# Fitting an antibody to a phage protein

A helical methionine marks this site on the target, a phage protein, with aromatic and acidic residues nearby. Every structure and change in binding here is a prediction, not a measurement.

Target: MARYRKKPVEIEAVRWTEDEPMCKLVDFANGLVKLDDVDQEFTVYDRLHDTWVKFEYGDWILKGIQGEFYPCRNDVFESTYEAVDA

Starting antibody Fv: VH: QVQLQESGPGLVKPSETLSVTCTVSGGSISIIGYGWGWIRQPPGKGLEWIGSIFYNGSTDYNPSLKSRVTISVDTSKNQFSLKLSSVTAADTAVYYCARFMVDYLNRSLEFILLAADHWGQGTLVTVSS VL: DIQMTQSPSTLSASVGDSVTITCRASQSIDNLLAWYQQKPGKAPKLLIYKASSLESGVPSRFSGSGSGTEFTLTISSLQPDDFATYYCQQAKSTSLTFGQGTKLEIK

A model of the two together, with the target as the first chain:
Amino acid sequence: MARYRKKPVEIEAVRWTEDEPMCKLVDFANGLVKLDDVDQEFTVYDRLHDTWVKFEYGDWILKGIQGEFYPCRNDVFESTYEAVDA
Amino acid sequence: QVQLQESGPGLVKPSETLSVTCTVSGGSISIIGYGWGWIRQPPGKGLEWIGSIFYNGSTDYNPSLKSRVTISVDTSKNQFSLKLSSVTAADTAVYYCARFMVDYLNRSLEFILLAADHWGQGTLVTVSS
Amino acid sequence: DIQMTQSPSTLSASVGDSVTITCRASQSIDNLLAWYQQKPGKAPKLLIYKASSLESGVPSRFSGSGSGTEFTLTISSLQPDDFATYYCQQAKSTSLTFGQGTKLEIK
């Protein structure tokens, strides 16, 4: 089995925090956020997997390289991403 | 590019109902994360919030106006409307429709209106015999 | 209801000045305060929300601070476009209220 290294990429992301209201996450995700009626949980649409993925307060919404949106827990985000110097 | 435009009669007789409609373009009125509301400004005076309607159809009204106010939505036309009953000269004002940023506090499903980030141009409604 | 009181009611200043406008709440509103700018004949424009968060497209010479009951809007290096009336608005209660306004005039 061959080993590969993933090419580095820069992505845009927004975190749901006290400083960043839900409407900014919704705008970032092009309006593709809804509340799941059964679980009363927020979801964002990931068009690459054709699925609505649950997210919660403190999570990030990431914009993938193909323009898809998906959530990421903060502990995972901090371990895998770093800020790009302006 | 969300845009809001007020329409309605500019003149209303005392004791009748004031009615203004806001047409929203460049975005859906049903979008989660936003509320839709009315703010008025009497000539030469300050701003007064009238009420708001949310994506889920719930409403909040200014307590001083609540008995006379109805805000409604027509999703098929992407519009929301204000009706203010039993008007007097004190209701003469520029009426603005606005989009309100909504936030969910912490992990609660309760939400608040933060601020109006988009406004219509306003329409003067005069209450006069 | 939460009463919002602005000071001063009128402020005269010159291009290039820095000015501060104060808004005081009758009870704590945490950081749930917004600032608006309004020019004659125009709708208000959102500048700041949550006391210090600058709305997109608003110049960085505008800044807000405060929490609890006392808040300030600071405009550094005034430009001709900044002469307008400024309003604060609380978002703590479900009955939104505005301050009475502060008119910023050219000296």

Antibody residues are marked HC (heavy chain) or LC (light chain) and numbered sequentially along each chain; unmarked residues are the target's. Initially, HC loops cover Trp16, Met22, Leu35 and Phe42, while the LC meets Glu18, Pro21 and Lys24. Each round mutates the current lead, at first the starting design.

## Round 1: HC p.Gly33Ala / LC p.Ser53Ala

What happens when alanines replace HC Gly33, which grazes Cys23, and LC Ser53, which grazes Asp19?

Predicted binding is far weaker, and both are dropped. No reliable pose emerges, so contacts cannot explain why.

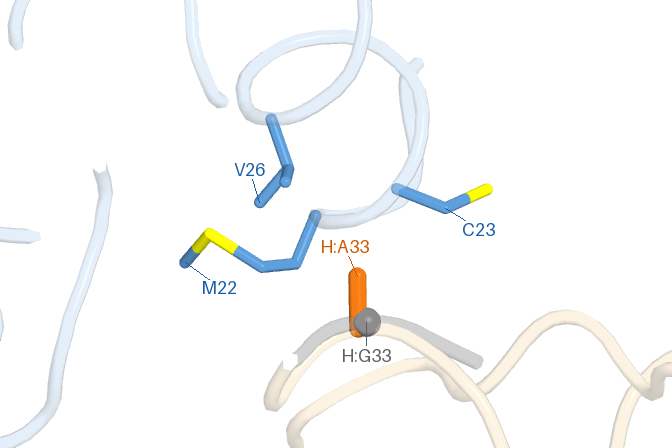
HC p.Gly33Ala beside Met22, Cys23 and Val26, with the old residue gray, the new orange and the target blue. The close-ups each come from a single predicted structure, whose polar contacts are dashed; a bond that most other predictions lack is treated as absent in the text.

## Round 2: HC p.Asp103Glu / HC p.Tyr104Phe / LC p.Tyr49Asn

HC Asp103 hydrogen-bonds to the Met22 backbone, HC Tyr104 meets Trp16, Met22 and Phe42, and LC Tyr49 touches Pro21 and Lys24. How do their replacements fare?

The modelled interface deteriorates, so the current lead stays. HC Glu103 loses the hydrogen bond, HC Phe104 misses Trp16 and LC Asn49 disengages. Glutamate may be too long for that backbone bond.

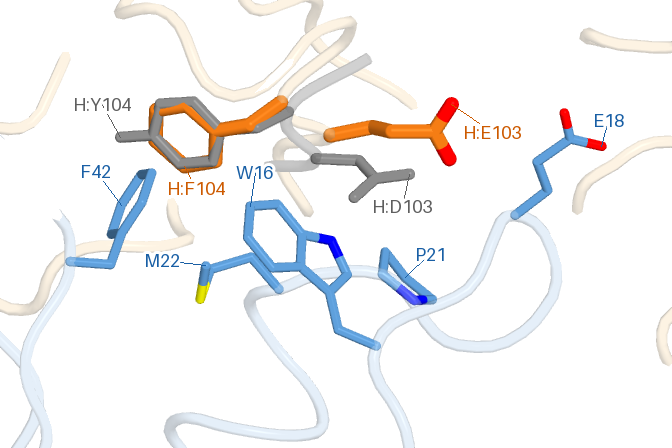
HC p.Asp103Glu / HC p.Tyr104Phe with Trp16, Pro21, Met22 and Phe42.

## Round 3: HC p.Arg107Thr / LC p.Tyr49Leu

What comes of changing HC Arg107, which has no lasting contact, and LC Tyr49, which rests against Pro21 and Lys24?

Predicted binding weakens, and neither is kept. Neither new residue holds the target, suggesting that leucine lacks the reach of the framework tyrosine.

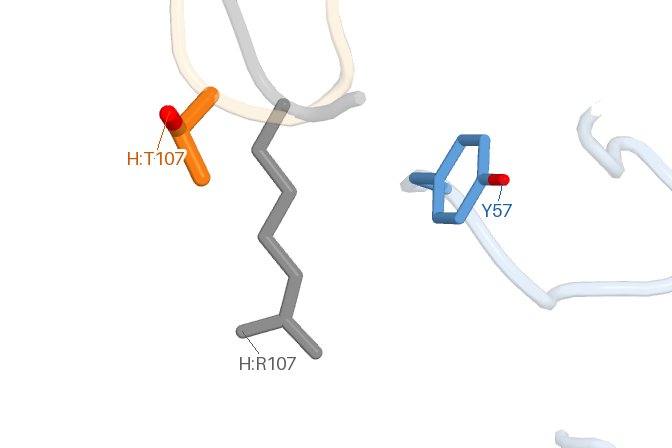
HC p.Arg107Thr with Tyr57.

## Round 4: HC p.Asn106Ser / LC p.Lys50Arg

HC Asn106 brushes Trp16 and Tyr57, and LC Lys50 hydrogen-bonds to the Glu18 backbone. What do serine and arginine do?

The modelled interface improves, and both carry forward. LC Arg50 lies against Glu18, plausibly suiting its negative charge, while HC Ser106 sits free. HC Val102 also gains a backbone hydrogen bond with Cys23. Either mutation could be responsible.

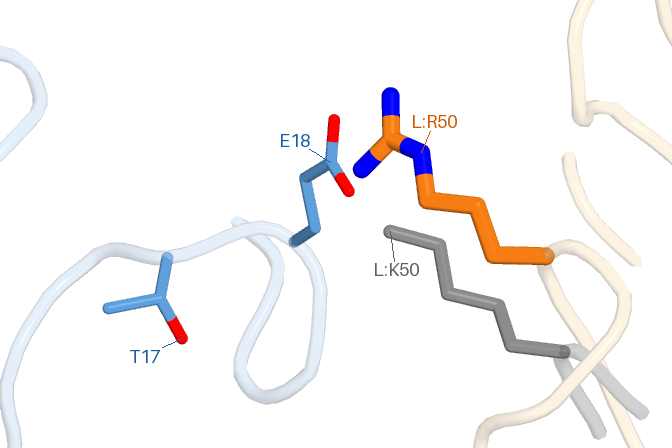
LC p.Lys50Arg with Thr17 and Glu18.

## Round 5: HC p.Tyr55Arg / HC p.Tyr104Asp / LC p.Asn31Thr

HC Tyr55 skims Leu35, HC Tyr104 contacts Trp16, Gln40 and Phe42, and LC Asn31 hydrogen-bonds to Glu18. What if all three change?

Predicted binding is much weaker, and the set is discarded. HC Asp104 contacts Met22 but leaves the aromatics, HC Arg55 makes only glancing contact, and LC Thr31 releases Glu18. A charge probably suits the hydrophobic patch poorly.

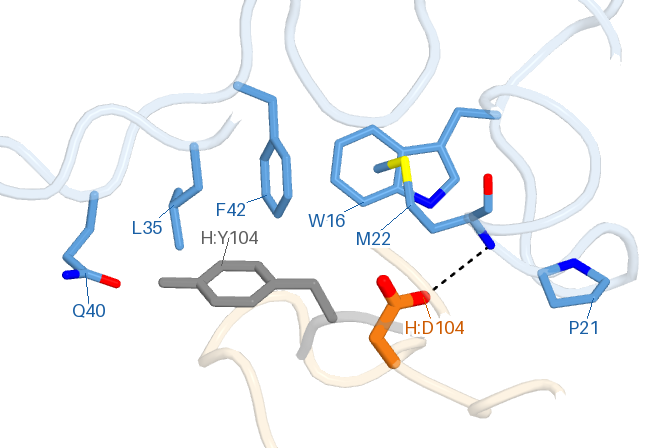
HC p.Tyr104Asp with Trp16, Met22, Gln40 and Phe42.

## Round 6: HC p.Gly33Ala / HC p.Val102Gly / HC p.Leu109Tyr

HC Gly33 grazes the helix, HC Val102 contacts Met22 and Cys23, and HC Leu109 has no stable partner. How does this combination fare?

Predicted binding is stronger, making this the current lead. HC Ala33 nestles against Met22 and Cys23, HC Gly102 keeps the backbone bond, and HC Tyr109 reaches Gln40 and Phe42. Removing valine may make room for the alanine discarded in round 1.

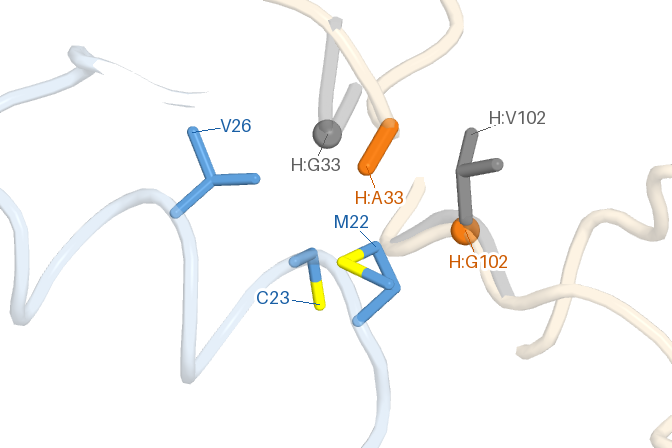
HC p.Gly33Ala / HC p.Val102Gly with Met22, Cys23 and Val26.

## Round 7: HC p.Gly102Pro / HC p.Tyr104Trp / HC p.Leu114Glu

What follows from replacing HC Gly102, hydrogen-bonded to Cys23, HC Tyr104 in the hydrophobic patch, and HC Leu114 on Pro21?

The modelled interface deteriorates sharply, and nothing is kept. Without a dependable pose, explanations are guesses: proline lacks a backbone NH, tryptophan is bulky, and glutamate puts charge at a nonpolar contact.

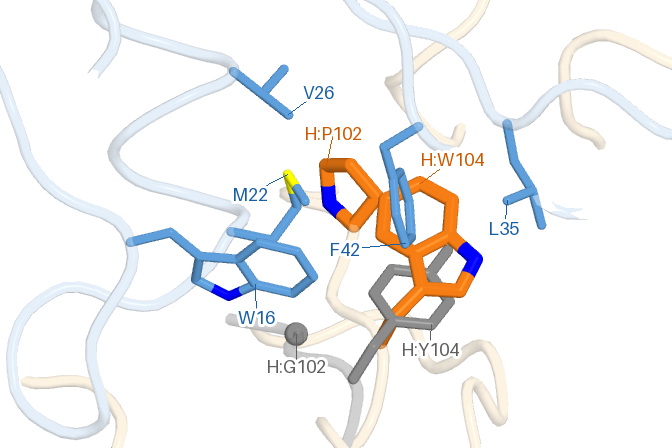
HC p.Gly102Pro / HC p.Tyr104Trp with Trp16, Met22, Leu35 and Phe42.

## Round 8: HC p.Phe54Asn / HC p.Tyr104Phe / LC p.Asp30Ser

HC Tyr104 touches Trp16, Met22, Leu35 and Phe42, while HC Phe54 and LC Asp30 lack steady partners. What does changing them bring?

The modelled interface improves, and all three join the current lead. HC Phe104 keeps those neighbours, the other two remain free, and HC Tyr34 gains a hydrogen bond to the Cys23 backbone. Shedding a hydroxyl may suit the oily patch, though that mutation is not isolated.

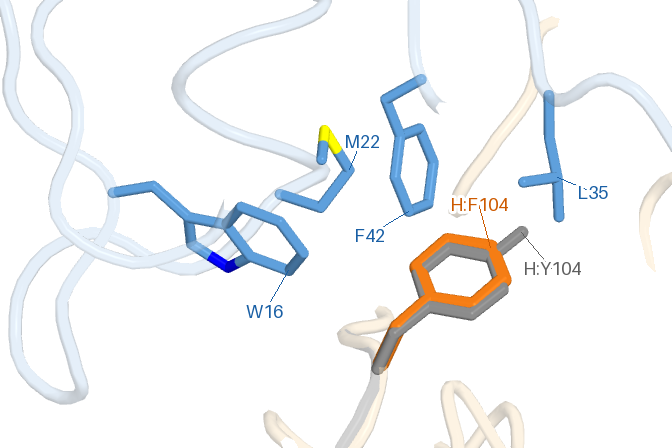
HC p.Tyr104Phe with Trp16, Met22, Leu35 and Phe42.

## Round 9: HC p.Phe104Pro / HC p.Ser108Ile / LC p.Tyr49Arg

HC Phe104 covers the patch, HC Ser108 brushes Gln40, and LC Tyr49 meets Asp19 and Pro21. How do the substitutes compare?

Predicted binding is far weaker, so they are dropped. HC Pro104 misses Leu35, HC Ile108 sits free and LC Arg49 leaves Pro21, while LC Glu55 loses its salt bridge to Lys24. Removing the aromatic rings probably costs packing.

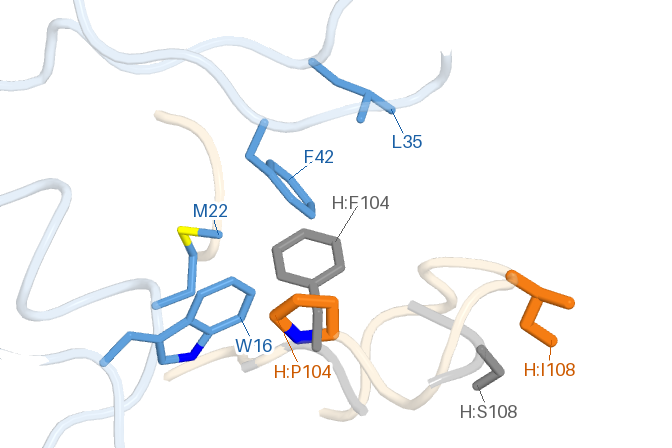
HC p.Phe104Pro / HC p.Ser108Ile with Trp16, Met22, Leu35 and Phe42.

## Round 10: HC p.Tyr34Asn / HC p.Phe104Val / HC p.Tyr109Ser

HC Tyr34 hydrogen-bonds to Cys23 and Asp27, while HC Phe104 and HC Tyr109 share Trp16 and Phe42. What if all three shrink?

The modelled interface deteriorates greatly, and the current lead stands. HC Asn34 only skims Cys23, HC Val104 loses Met22 and Leu35, and HC Ser109 detaches. These side chains seem too short to span the site.

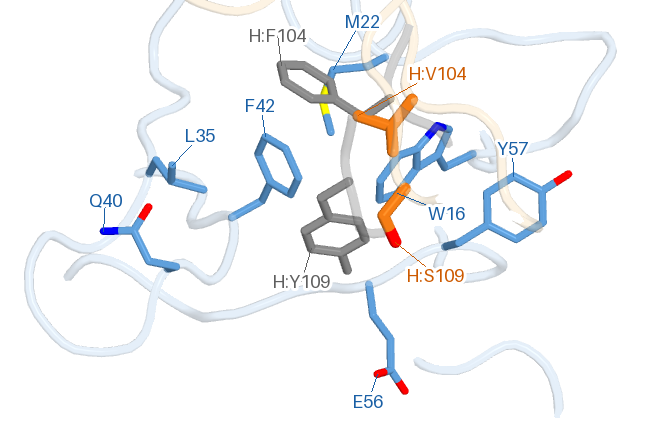
HC p.Phe104Val / HC p.Tyr109Ser with Trp16, Met22, Gln40 and Phe42.

## Round 11: HC p.Tyr34Asn / HC p.Tyr55Asn / HC p.Tyr109Lys

What about replacing HC Tyr34 on Cys23 and Asp27, HC Tyr55 near Leu35, and HC Tyr109 on Trp16, Gln40 and Phe42?

Predicted binding weakens, and the tyrosines stay. Their replacements make faint contact at most. HC Arg99 gains a salt bridge to Asp27, apparently too little compensation, and HC Asp117 brings a like charge near that residue.

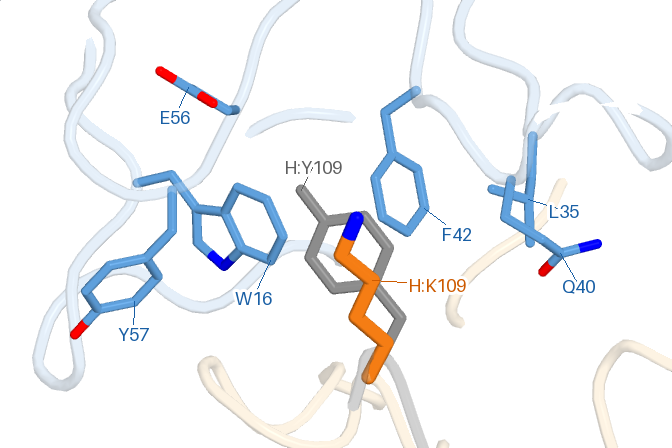
HC p.Tyr109Lys with Trp16, Gln40 and Phe42.

## Round 12: HC p.Ala33Val / HC p.Ser106Thr / HC p.Ser108Gly

HC Ala33 touches Met22 and Cys23, HC Ser106 now meets Tyr57, and HC Ser108 grazes Gln40. What do these substitutions do?

The modelled interface deteriorates, so none is retained. HC Val33 adds Val26, but HC Thr106 leaves Tyr57, and HC Phe104 and HC Tyr109 lose Trp16. Valine's bulk or glycine's flexibility may shift their loop.

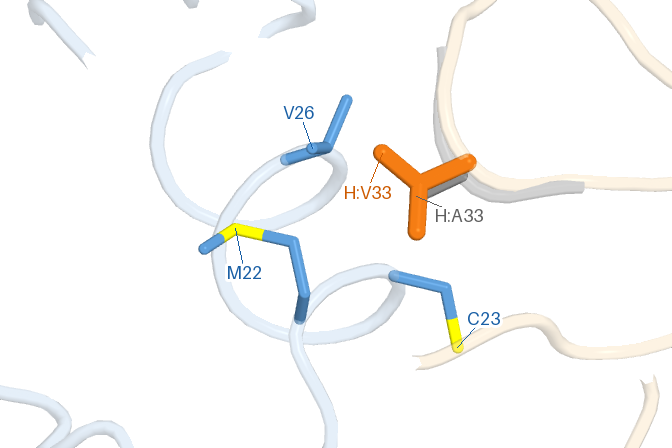
HC p.Ala33Val with Met22, Cys23 and Val26.

## Round 13: HC p.Tyr55Asp / LC p.Ser53Glu

How do acids fare in place of HC Tyr55, which skims Leu35, and LC Ser53, which hydrogen-bonds to Asp19?

Predicted binding is weaker, and both are set aside. HC Asp55 finds no partner, and LC Glu53 presses against Asp19, probably trading a hydrogen bond for repulsion.

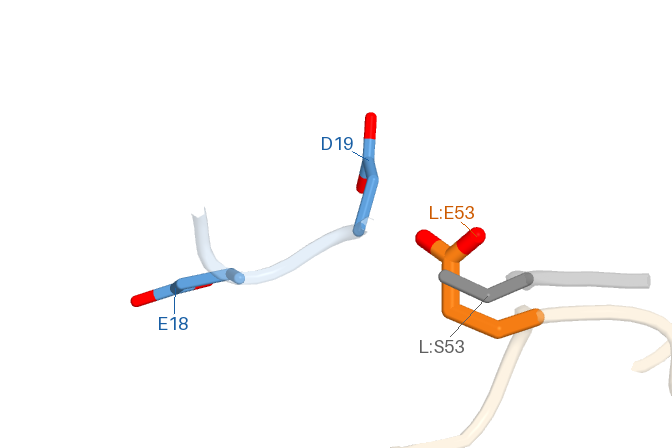
LC p.Ser53Glu with Glu18 and Asp19.

## Round 14: HC p.Ile32Met / HC p.Tyr34Arg / HC p.Ser106Thr

HC Ile32 touches Val26 and the Val33–Leu35 strand, HC Tyr34 holds Cys23 and Asp27, and HC Ser106 meets Tyr57. What follows their exchange?

Predicted binding is about the same, leaving the current lead in place. HC Met32 trades Leu35 for Met22 and Phe42, HC Arg34 forms a salt bridge with Asp27, and HC Thr106 keeps Tyr57. Gains and losses may cancel.

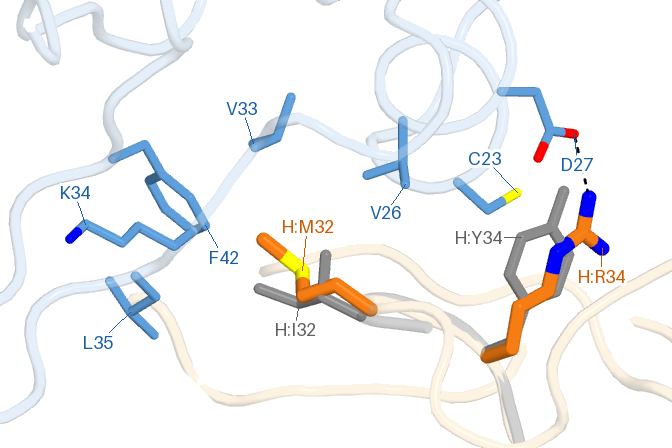
HC p.Ile32Met / HC p.Tyr34Arg with Cys23, Val26, Asp27 and Leu35.

## Round 15: HC p.Ala33Gly / HC p.Gly102Val

What if HC Ala33, against Met22 and Cys23, and HC Gly102, hydrogen-bonded to Cys23, revert to their starting identities?

The modelled interface deteriorates severely, and the reversal is rejected. Both residues merely brush the helix, and the backbone bond disappears. This suggests the pair matters beyond HC Tyr109, without separating their roles.

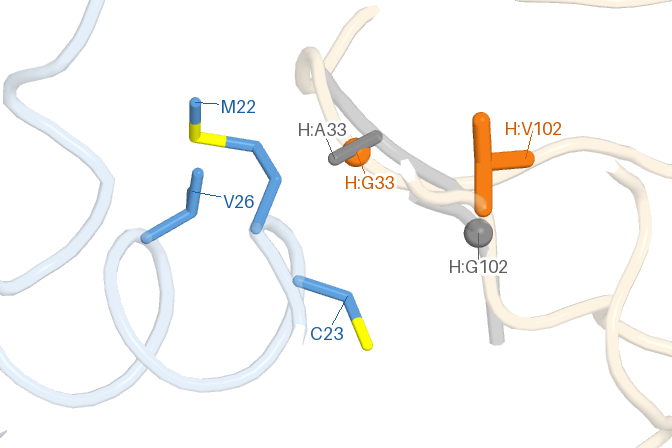
HC p.Ala33Gly / HC p.Gly102Val with Met22, Cys23 and Val26.

## Round 16: HC p.Arg99Lys / HC p.Tyr109Trp / HC p.Leu114Ile

HC Arg99 grazes Asp27, HC Tyr109 meets Trp16, Gln40 and Phe42, and HC Leu114 touches Pro21. How do chemically similar residues compare?

Predicted binding weakens, so none carries forward. HC Lys99 and HC Ile114 preserve their contacts, but HC Trp109 swaps Trp16 for Leu35, and HC Phe104 also loses Trp16. The larger ring may displace its neighbours.

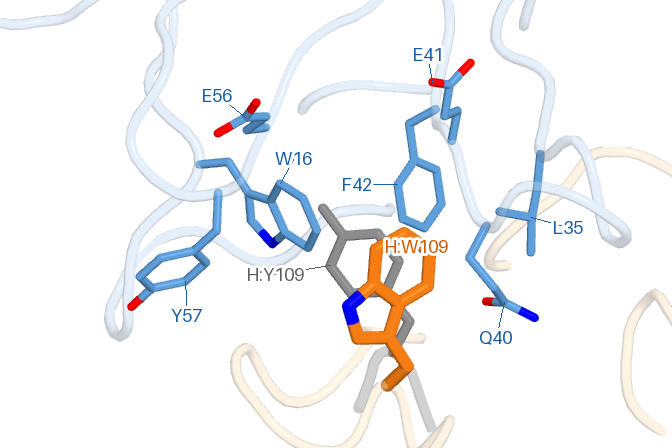
HC p.Tyr109Trp with Trp16, Leu35, Gln40 and Phe42.

## What does this target want from a binder?

The round 8 design is the best overall, with far stronger predicted binding than the start. It carries HC p.Gly33Ala/p.Phe54Asn/p.Val102Gly/p.Tyr104Phe/p.Asn106Ser/p.Leu109Tyr and LC p.Asp30Ser/p.Lys50Arg.

Final sequence: VH: QVQLQESGPGLVKPSETLSVTCTVSGGSISIIAYGWGWIRQPPGKGLEWIGSINYNGSTDYNPSLKSRVTISVDTSKNQFSLKLSSVTAADTAVYYCARFMGDFLSRSYEFILLAADHWGQGTLVTVSS VL: DIQMTQSPSTLSASVGDSVTITCRASQSISNLLAWYQQKPGKAPKLLIYRASSLESGVPSRFSGSGSGTEFTLTISSLQPDDFATYYCQQAKSTSLTFGQGTKLEIK

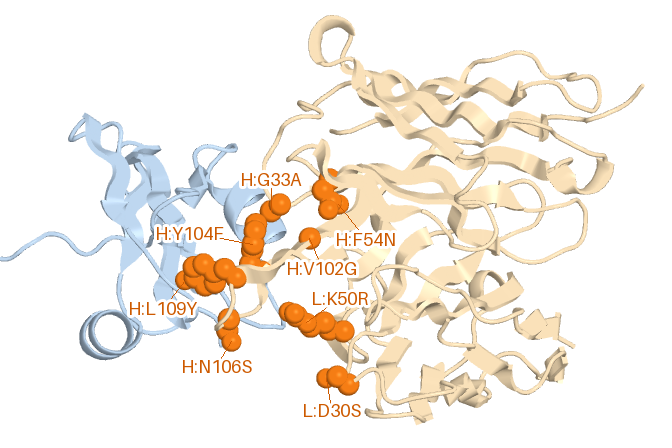
The final complex, target pale blue and antibody pale orange, with side chains that differ from the start as orange spheres.

The predictions favor aromatics around Trp16 and Phe42, namely HC Phe104 and HC Tyr109, and the small pair HC Ala33 and HC Gly102 against the helix. They also favor a short acid at HC 103 for the Met22 backbone, a hydrophobic residue at HC 32, and tyrosine or perhaps arginine at HC 34 for Asp27. At the polar edge, the preferred design sets LC Tyr49 on Pro21, LC Arg50 at Glu18, LC Ser53 at Asp19 and LC Glu55 opposite Lys24.

Because mutations come in groups, these individual preferences are inferences. The predictions argue against acids beside Asp19 or within the hydrophobic patch, extra bulk at HC 33 or HC 102, and either tryptophan or nonaromatic replacements at HC 104 and HC 109.